The target, the crossover junction endodeoxyribonuclease RuvC from Actinomycetota: MRVLGVDPGLTRCGLAIVDEAPGRKVTLKTVMVFRTPATDALADRLLQLDTALSKIIKEYKPDVVAVEQVFSQHNLKSVMGTAQAAGLAMVNAAKQGCQVFTYTPTQVKASVTGSGKADKRQIGRMIAKICGLSSPPEPADASDAVALAICHLWRGGADEKIRKRAVS

The starting design, a 65-residue minibinder: MSKKEENRKYVEKMIKEAIEFLEKHKDEPGASAVIEADKKGNLYADRTNEKGEIVSKYFIAKLKQ

Computed backbone of the complex, before any changes:
């Protein structure tokens, strides 16, 4: 199974491609943070991110796109851009036949570290261990995208099996 | 070619070049980067420290003539 993890944001969007590997390990294929110029008009920034998401999905052909669920938080200025980026990720996934799942920050932290209250250092250390890296991906947006993809591999697979059994 | 198609191809080239660079450098510390293009079409991979400060800026490709 291959998962695209999306840490949504208009200014900075974390993108990670992760393959499932034996022993609760994963293979990190690529990870980046995509930026749009703050001086560009909003519609042009959205179109740039839309195009980037489309290209990444075409290149890697993930089975699943896992997106962080948007909450109203302390920084209300970024919430709108986060929601817009999340919507673009979901639309691009749907257009290319990927399944879409959303996870809360607490779900991601719990899946990766065993604690929904884990801090950035704890998450980074676990990602490095799980992916076989010498150090965590940076910036933090990159590590967040990887953590989201791992969360799906460990949580979403179980949910999908349960749903399939209920139908059959 | 329309402006819409030119802009689409510009971003697609940006992503293609970024993917090739990042996969080639995958095993280096900070195996990811912030992907950024300037107004002249120079594409960079910005590597950051734990504080989020840019510590290295690597030229990837020229996207515009």
């Amino acid at each position: 199974m291959r998962v695209l993890g999306v840490d949504p944001g208009l200014t900075r969007c974390g993108l990670a491609i992760v393959d499932e590997a034996p022993g609760r390990k994963v293979t990190l294929k690529t990870v980046m943070v995509f930026r749009t110029p703050a001086t560009d008009a909003l519609a042009d920034r959205l179109l740039q991110l839309d195009t980037a998401l489309s290209k990444i999905i075409k290149e890697y052909k993930p089975d699943v796109v896992a997106v962080e669920q948007v909450f109203s938080q302390h920084n209300l200025k970024s919430v709108m851009g986060t929601a817009q980026a999340a919507g673009l990720a979901m639309v691009n996934a749907a257009k290319q036949g990927c399944q879409v799942f959303t996870y809360t920050p607490t779900q991601v932290k719990a899946s990766v570290t065993g604690s929904g209250k884990a801090d950035k250092r704890q998450i980074g250390r676990m990602i490095a261990k799980i992916c076989g890296l010498s150090s965590p991906p940076e910036p933090a947006d990159a590590s967040d995208a990887v953590a989201l993809a791992i969360c799906h591999l460990w949580r979403g697979g179980a949910d999908e099996k349960i749903r399939k059994r209920a139908v059959s | 070619m329309s402006k819409k198609e030119e802009n689409r191809k510009y971003v697609e080239k940006m992503i293609k070049e970024a993917i090739e660079f990042l996969e080639k450098h995958k095993d280096e510390p900070g195996a990811s980067a912030v992907i950024e293009a300037d107004k002249k079409g120079n594409l960079y991979a910005d590597r950051t420290n734990e504080k989020g400060e840019i510590v290295s800026k690597y030229f990837i490709a020229k996207l515009k003539q």

The site on RuvC consisted of a strand running through Val31 to Arg35, an adjacent helix spanning Leu47 to Tyr60, and a loop around Glu138 and Pro139. The binder laid its first helix across the target's helix and strand, making hydrophobic contact through Val11, Met14, Ile15, Ile19 and Leu22. Further along its chain, Ala33 and Ile35 formed backbone hydrogen bonds with target Val33, as neighboring strands do in a sheet. All structures and outcomes here were computed by a prediction model, and real binding may differ.

## Mutant 1: Glu12→Trp/Val34→Met

In the starting design, Glu12 of the binder's helix lay against target Thr51 and Lys55, while Val34 of its first strand touched target Val33, Arg35 and Pro139. The predicted effect of replacing both was negative. The mutant could not be placed reliably on the target, so there were no new contacts to interpret. Either larger side chain may have crowded an already occupied space.

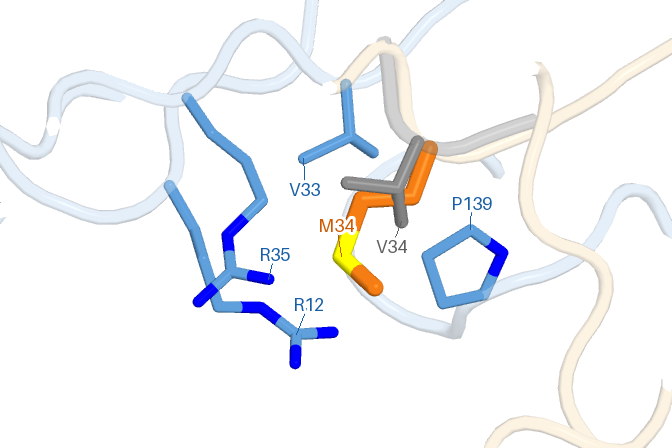
Binder Val34→Met, with the old side chain in gray, the new one in orange, and target Arg12, Val33, Arg35 and Pro139 in blue. Each close-up shows one of several predicted models, with close polar atoms joined by dashes; a bond that most other predictions lack is treated as absent in the text.

## Mutant 2: Lys4→Tyr

Lys4, near the beginning of the binder's helix, had no consistent partner on the target. With tyrosine there, the modelled interface improved, and this mutant became the current lead. The ring rested on target Leu47, probably extending the hydrophobic contact between the helices. An approach of like charges between binder Glu50 and target Glu138 also disappeared, which may have helped.

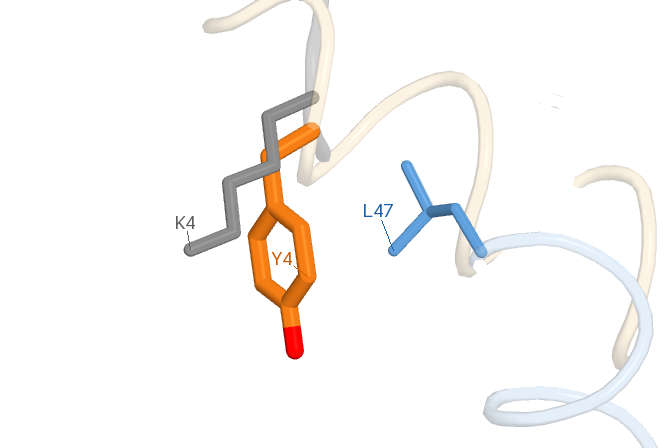
Binder Lys4→Tyr, shown with target Leu47.

## Mutant 3: Tyr4→Arg/Glu50→Val

The new Tyr4 leaned on target Leu47, and Glu50, in a binder loop, only grazed target Glu138. This pair of mutations came out behind the current lead in the prediction. Arg4 still reached Leu47 and added a salt bridge to target Asp44, Val50 remained marginal, and binder Val11 gained contact with target Phe34. The contacts alone did not explain the decline. An exposed salt bridge may have been worth less than a ring against leucine, or valine may have suited the loop poorly.

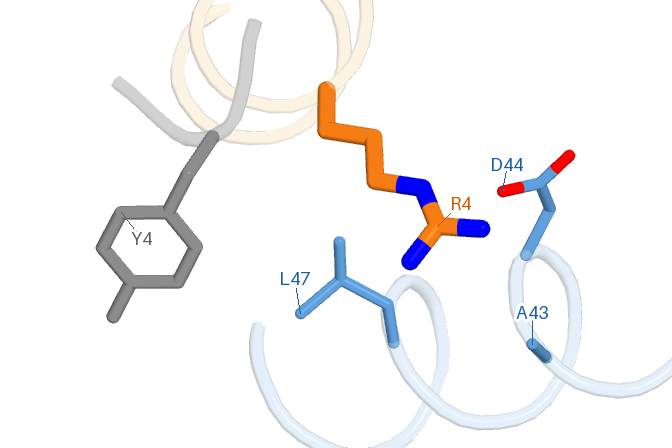
Binder Tyr4→Arg, shown with target Ala43, Asp44 and Leu47.

## Mutant 4: Met14→Gln

Met14, midway along the binder's helix, sat against target Phe34. Glutamine was predicted to destabilize the complex severely, and no dependable binding arrangement emerged. The two side chains are similar in size, so polarity was the likely cause: an amide is costly to bury beside a phenyl ring without hydrogen-bonding partners.

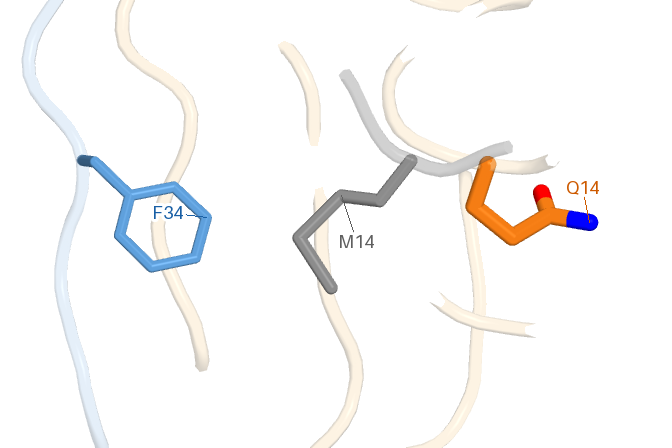
Binder Met14→Gln beside target Phe34.

## Mutant 5: Thr48→Val

Thr48, on the binder's second strand, made only glancing contact with target Glu138 and Pro139. Exchanging its hydroxyl for a methyl group left the prediction essentially unchanged, and threonine was kept. Val48 fitted more closely against both residues, but extra contact at this edge apparently mattered little.

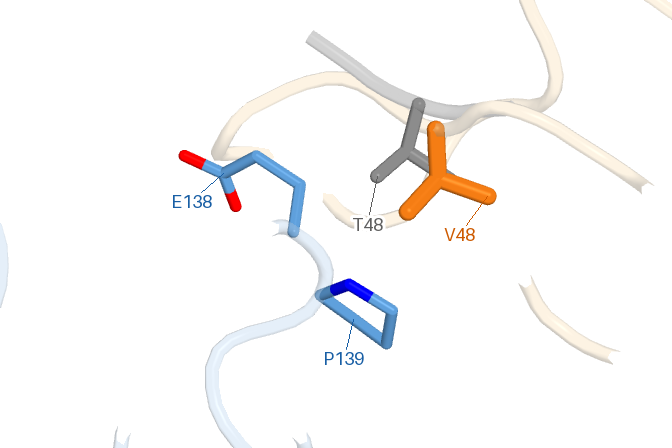
Binder Thr48→Val, shown with target Glu138 and Pro139.

## Mutant 6: Ser32→Arg

Ser32, in the loop leading into the binder's first strand, touched target Val31 and hydrogen-bonded to the backbone of target Glu138. Arginine here was computed to be unfavorable. It gave up those interactions and merely brushed Glu138, while binder Ile35 lost contact with target Met32. The long side chain probably could not fit where serine had, and disturbed the adjoining strand.

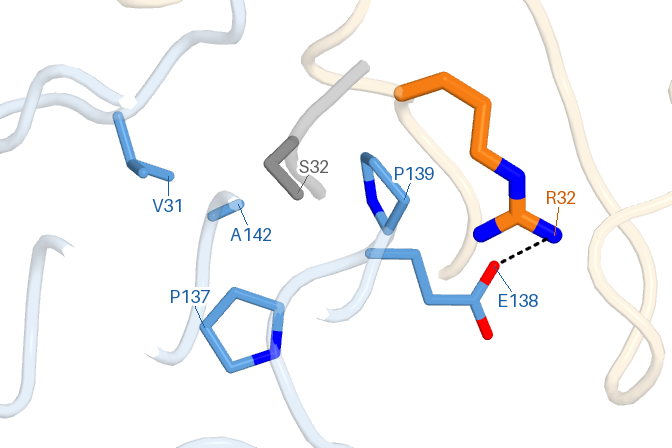
Binder Ser32→Arg among target Val31, Pro137, Glu138, Pro139 and Ala142.

## Mutant 7: Arg8→Lys/Glu36→Tyr

Arg8 of the binder's helix scarcely reached target Thr51, whereas Glu36 of its first strand formed a salt bridge with target Arg35. The double mutant came out ahead in the prediction, and both mutations joined Tyr4 in the current lead.

Lys8 stayed at the fringe of Thr51, and Tyr36 lay against Arg35, whose flat guanidinium group makes a good partner for an aromatic ring. The binder's loop also adjusted: Gly30 gained a backbone hydrogen bond with target Glu138, and Ser32 moved its hydrogen bond from that residue's backbone to the backbone of target Val31. Binder Glu23 lost its hydrogen bond to target Tyr60. The tyrosine seemed the likelier contributor, but neither mutation was tested alone.

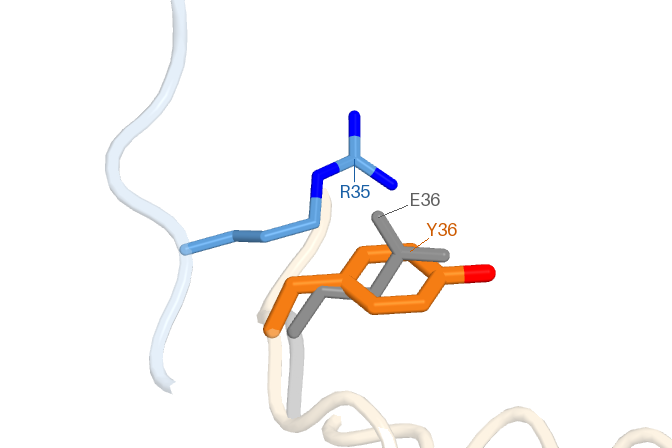
Binder Glu36→Tyr beside target Arg35.

## Mutant 8: Ala31→Arg/Val34→Glu

Ala31 in the binder's loop lightly touched target Val31, and binder Val34 rested among target Val33, Arg35 and Pro139. Together the mutations were predicted to stabilize the complex, and both were carried forward into the current lead.

Arg31 reached target Leu28 and hydrogen-bonded to the backbone there and at Lys29. Glu34 preserved the valine's contacts while adding salt bridges to target Arg12 and Arg35, although the bond between binder Gly30 and target Glu138 was lost. Both new residues plausibly complemented their surroundings, with arginine donating to backbone carbonyls and glutamate meeting a positive patch. Their shares of the gain could not be separated.

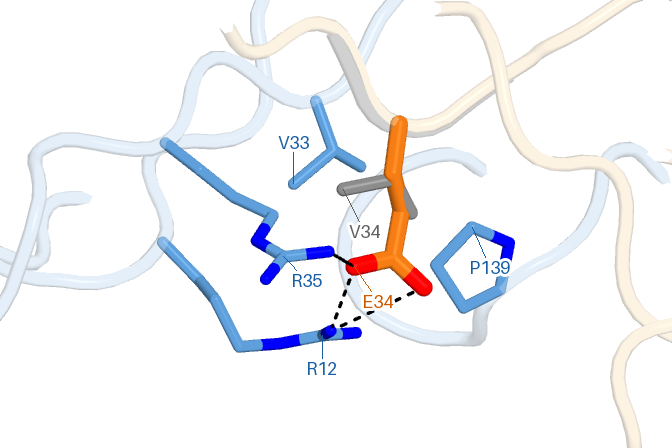
Binder Val34→Glu, shown with target Arg12, Val33, Arg35 and Pro139.

## Mutant 9: Pro29→Gly

Pro29, earlier in the same binder loop, only skimmed target Ser134 and Ser135. With glycine, the modelled interface deteriorated sharply. Gly29 found no stable partner, binder Gly30 lost a backbone hydrogen bond to Ser135, and binder Arg31 and Lys8 no longer rested against target Leu28 and Thr51, respectively. Proline restricts the backbone and glycine frees it, so Pro29 probably held the loop in a shape that let its neighbors engage.

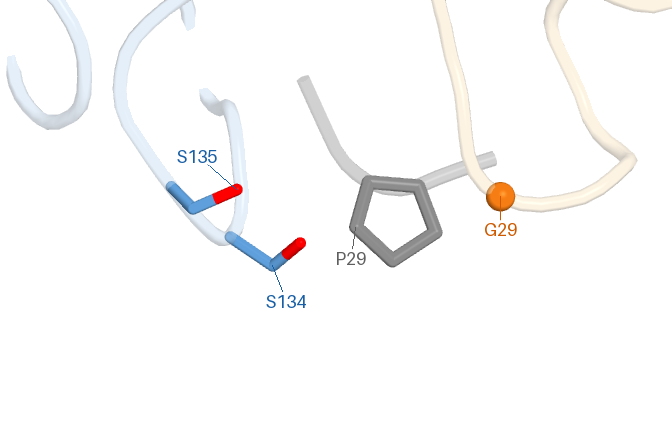
Binder Pro29→Gly, shown with target Ser134 and Ser135.

## Mutant 10: Thr48→Phe/Ile54→Leu

Binder Thr48 lay at the margin of target Glu138 and Pro139, and Ile54, in a binder loop, had no regular target contact. The predicted effect was neutral, so the current lead stood. Phe48 met Pro139, while Leu54 remained unengaged. Like valine before it, a ring at position 48 seemed to add contact without benefit.

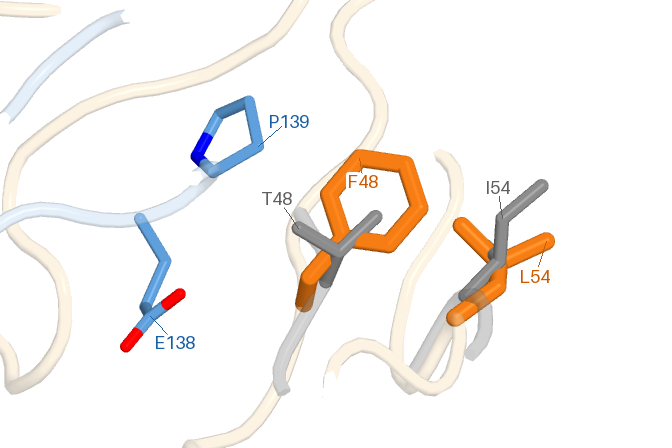
Binder Thr48→Phe/Ile54→Leu, shown with target Glu138 and Pro139.

## Mutant 11: Arg47→Phe/Thr48→Phe

Arg47, on the binder's second strand, made no lasting contact with RuvC, and its neighbor Thr48 just reached target Glu138 and Pro139. This mutant fell far behind in the prediction. Phe48 again met Pro139 and Phe47 found no partner, but binder Lys8 slipped from target Thr51, and binder Ser32 lost its hydrogen bond to target Val31. Since Phe48 had been tolerated in the previous mutant, suspicion fell on Arg47→Phe, perhaps acting through the binder's own fold.

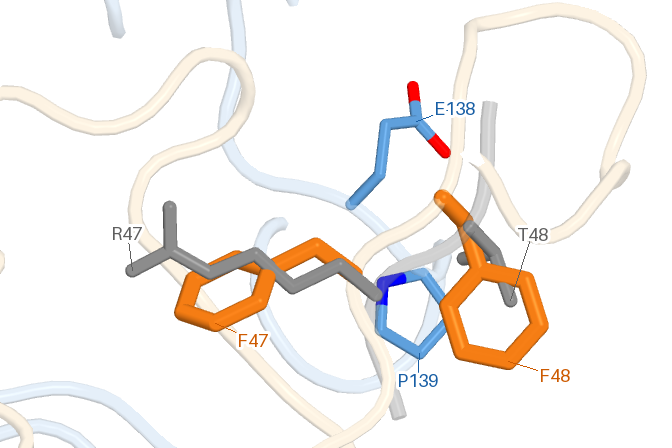
Binder Arg47→Phe/Thr48→Phe, shown with target Glu138 and Pro139.

## Mutant 12: Asn7→Ser/Arg31→Ala

Asn7 of the binder's helix touched target Leu47, while binder Arg31 held the target backbone at Leu28 and Lys29. Shortening both was computed to be strongly unfavorable. Ser7 hardly reached Leu47, and Ala31 touched target Leu133 but lacked the arginine's hydrogen bonds. This was consistent with Arg31 anchoring the loop, though the reduced contact at position 7 could also have contributed.

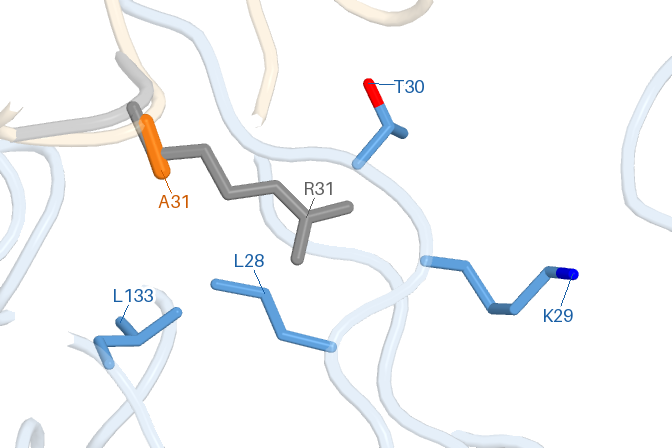
Binder Arg31→Ala, shown with target Leu28, Lys29, Thr30 and Leu133.

## Mutant 13: Met14→Leu/Glu34→Met

Binder Met14 lay against target Phe34, and binder Glu34 paired with target Arg12 and Arg35. The predicted effect of changing both was large and negative. Leu14 still touched Phe34, and Met34 kept contact with target Val33, Arg35 and Pro139, but the salt bridges were gone. Losing the negative charge was the most visible explanation, although branched leucine may also have fitted less well than methionine.

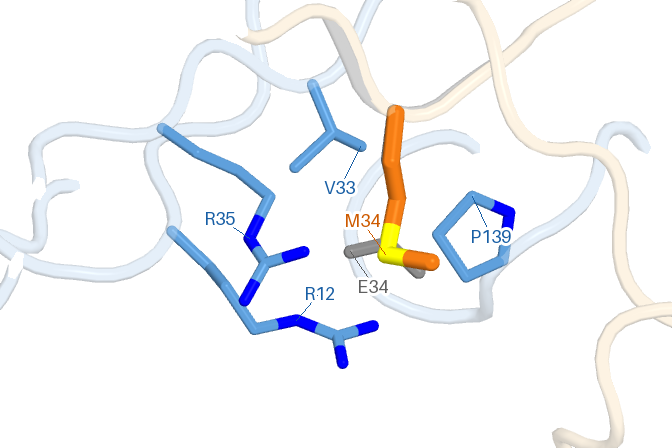
Binder Glu34→Met among target Arg12, Val33, Arg35 and Pro139.

## Mutant 14: Thr48→Phe

Binder Thr48, in faint contact with target Glu138 and Pro139, was now changed to phenylalanine on its own. The mutant came out about level in the prediction and was not retained. The ring lay on Pro139, and binder Gly30 and Ser32 gained hydrogen bonds to the backbone of target Glu138 and Met32, respectively, with no evident benefit. This strengthened the case that Arg47→Phe, alone or in combination with Phe48, had caused the decline in mutant 11.

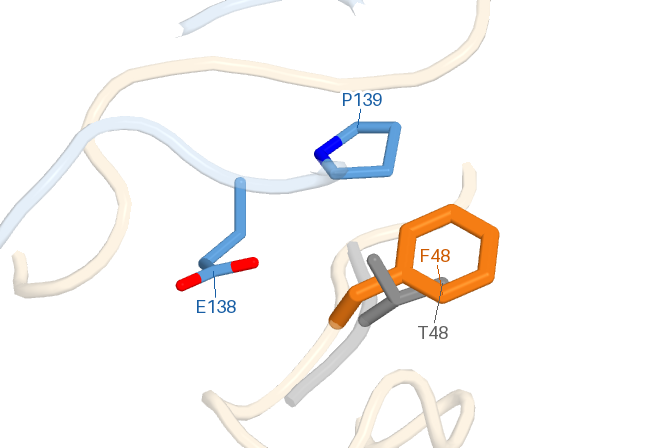
Binder Thr48→Phe beside target Glu138 and Pro139.

## Mutant 15: Ser32→Ile/Ala33→Glu

Binder Ser32 touched target Val31 and hydrogen-bonded to its backbone, while binder Ala33 paired backbone to backbone with target Val33. These mutations were predicted to destabilize the complex greatly, and the binder's position became too uncertain to assign contacts. Larger side chains probably interfered with the close approach of the two backbones. Isoleucine also lacked the serine hydroxyl, and glutamate may have been repelled by target Glu138.

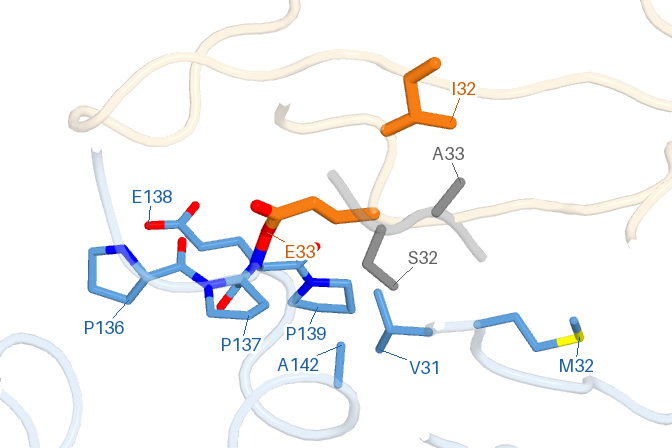
Binder Ser32→Ile/Ala33→Glu, shown with target Val31, Met32, Pro136 through Pro139, and Ala142.

## Mutant 16: Asn7→Trp/Met14→Ile

On the binder's helix, Asn7 contacted target Leu47 and Met14 contacted target Phe34. The modelled interface deteriorated markedly when both were replaced. Trp7 reached target Gln48 as well as Leu47, but Ile14 nearly lost Phe34, and binder Ile19 separated from target Glu59. The shorter, branched isoleucine probably could not match methionine's reach, though the bulky tryptophan might also have shifted the helix.

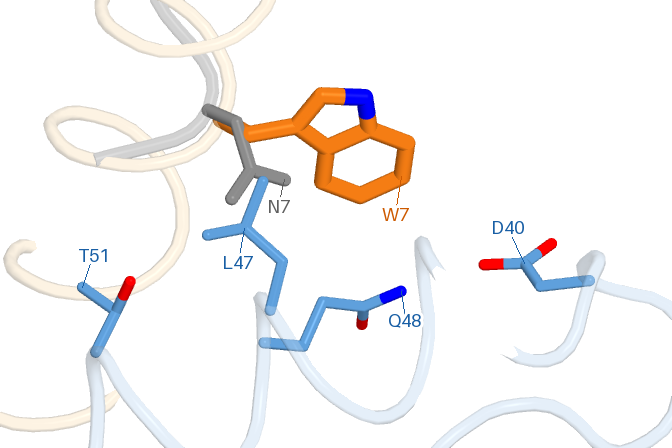
Binder Asn7→Trp, shown with target Asp40, Leu47, Gln48 and Thr51.

## The final design

Mutant 8 was the best design overall and came out far ahead of the start in the prediction, with a confidently modelled interface. It carried Lys4→Tyr/Arg8→Lys/Ala31→Arg/Val34→Glu/Glu36→Tyr.

Its sequence: MSKYEENKKYVEKMIKEAIEFLEKHKDEPGRSAEIYADKKGNLYADRTNEKGEIVSKYFIAKLKQ

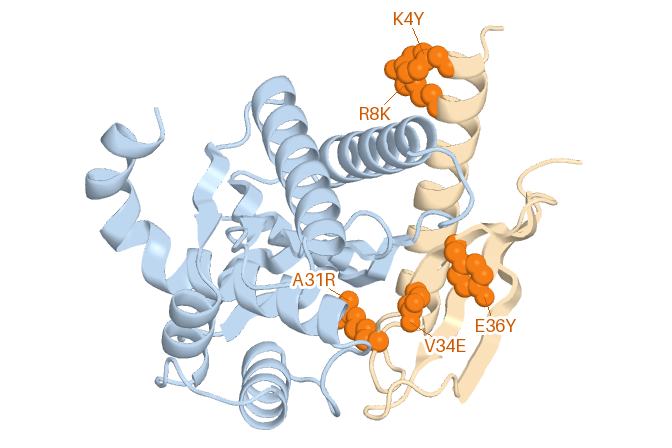
The whole final complex, with the target in pale blue, the binder in pale orange, and side chains that differ from the start as orange spheres.

## What the target wanted

The predictions favored a binder helix with a hydrophobic face. Val11, Ile15 and Ile19 followed the target helix, Ala18 and Leu22 covered target Met32, and Met14 joined Ile15 against target Phe34. Every mutant that replaced Met14 fell far behind, although only glutamine was tested alone. An aromatic residue at position 4, beside target Leu47, gave the only gain traceable to a single mutation.

Along the target strand, the predictions favored backbone pairing through binder Ala33 and Ile35, with small residues at 32 and 33 and proline at 29. Around that pairing, the preferred side chains were arginine at 31 for the exposed target backbone, glutamate at 34 for target Arg12 and Arg35, and tyrosine at 36 against Arg35, which also formed a salt bridge with binder Asp46. The evidence for positions 31, 34 and 36 came from double mutants.

The changes to avoid, on these predictions, were a polar residue at binder position 14, bulk at 32, glycine at 29, and probably removal of Arg31, Glu34 or Arg47. Added hydrophobic contact at position 48 brought no computed gain, whereas residues that hardly met the target appeared to matter, most likely by maintaining the binder's shape.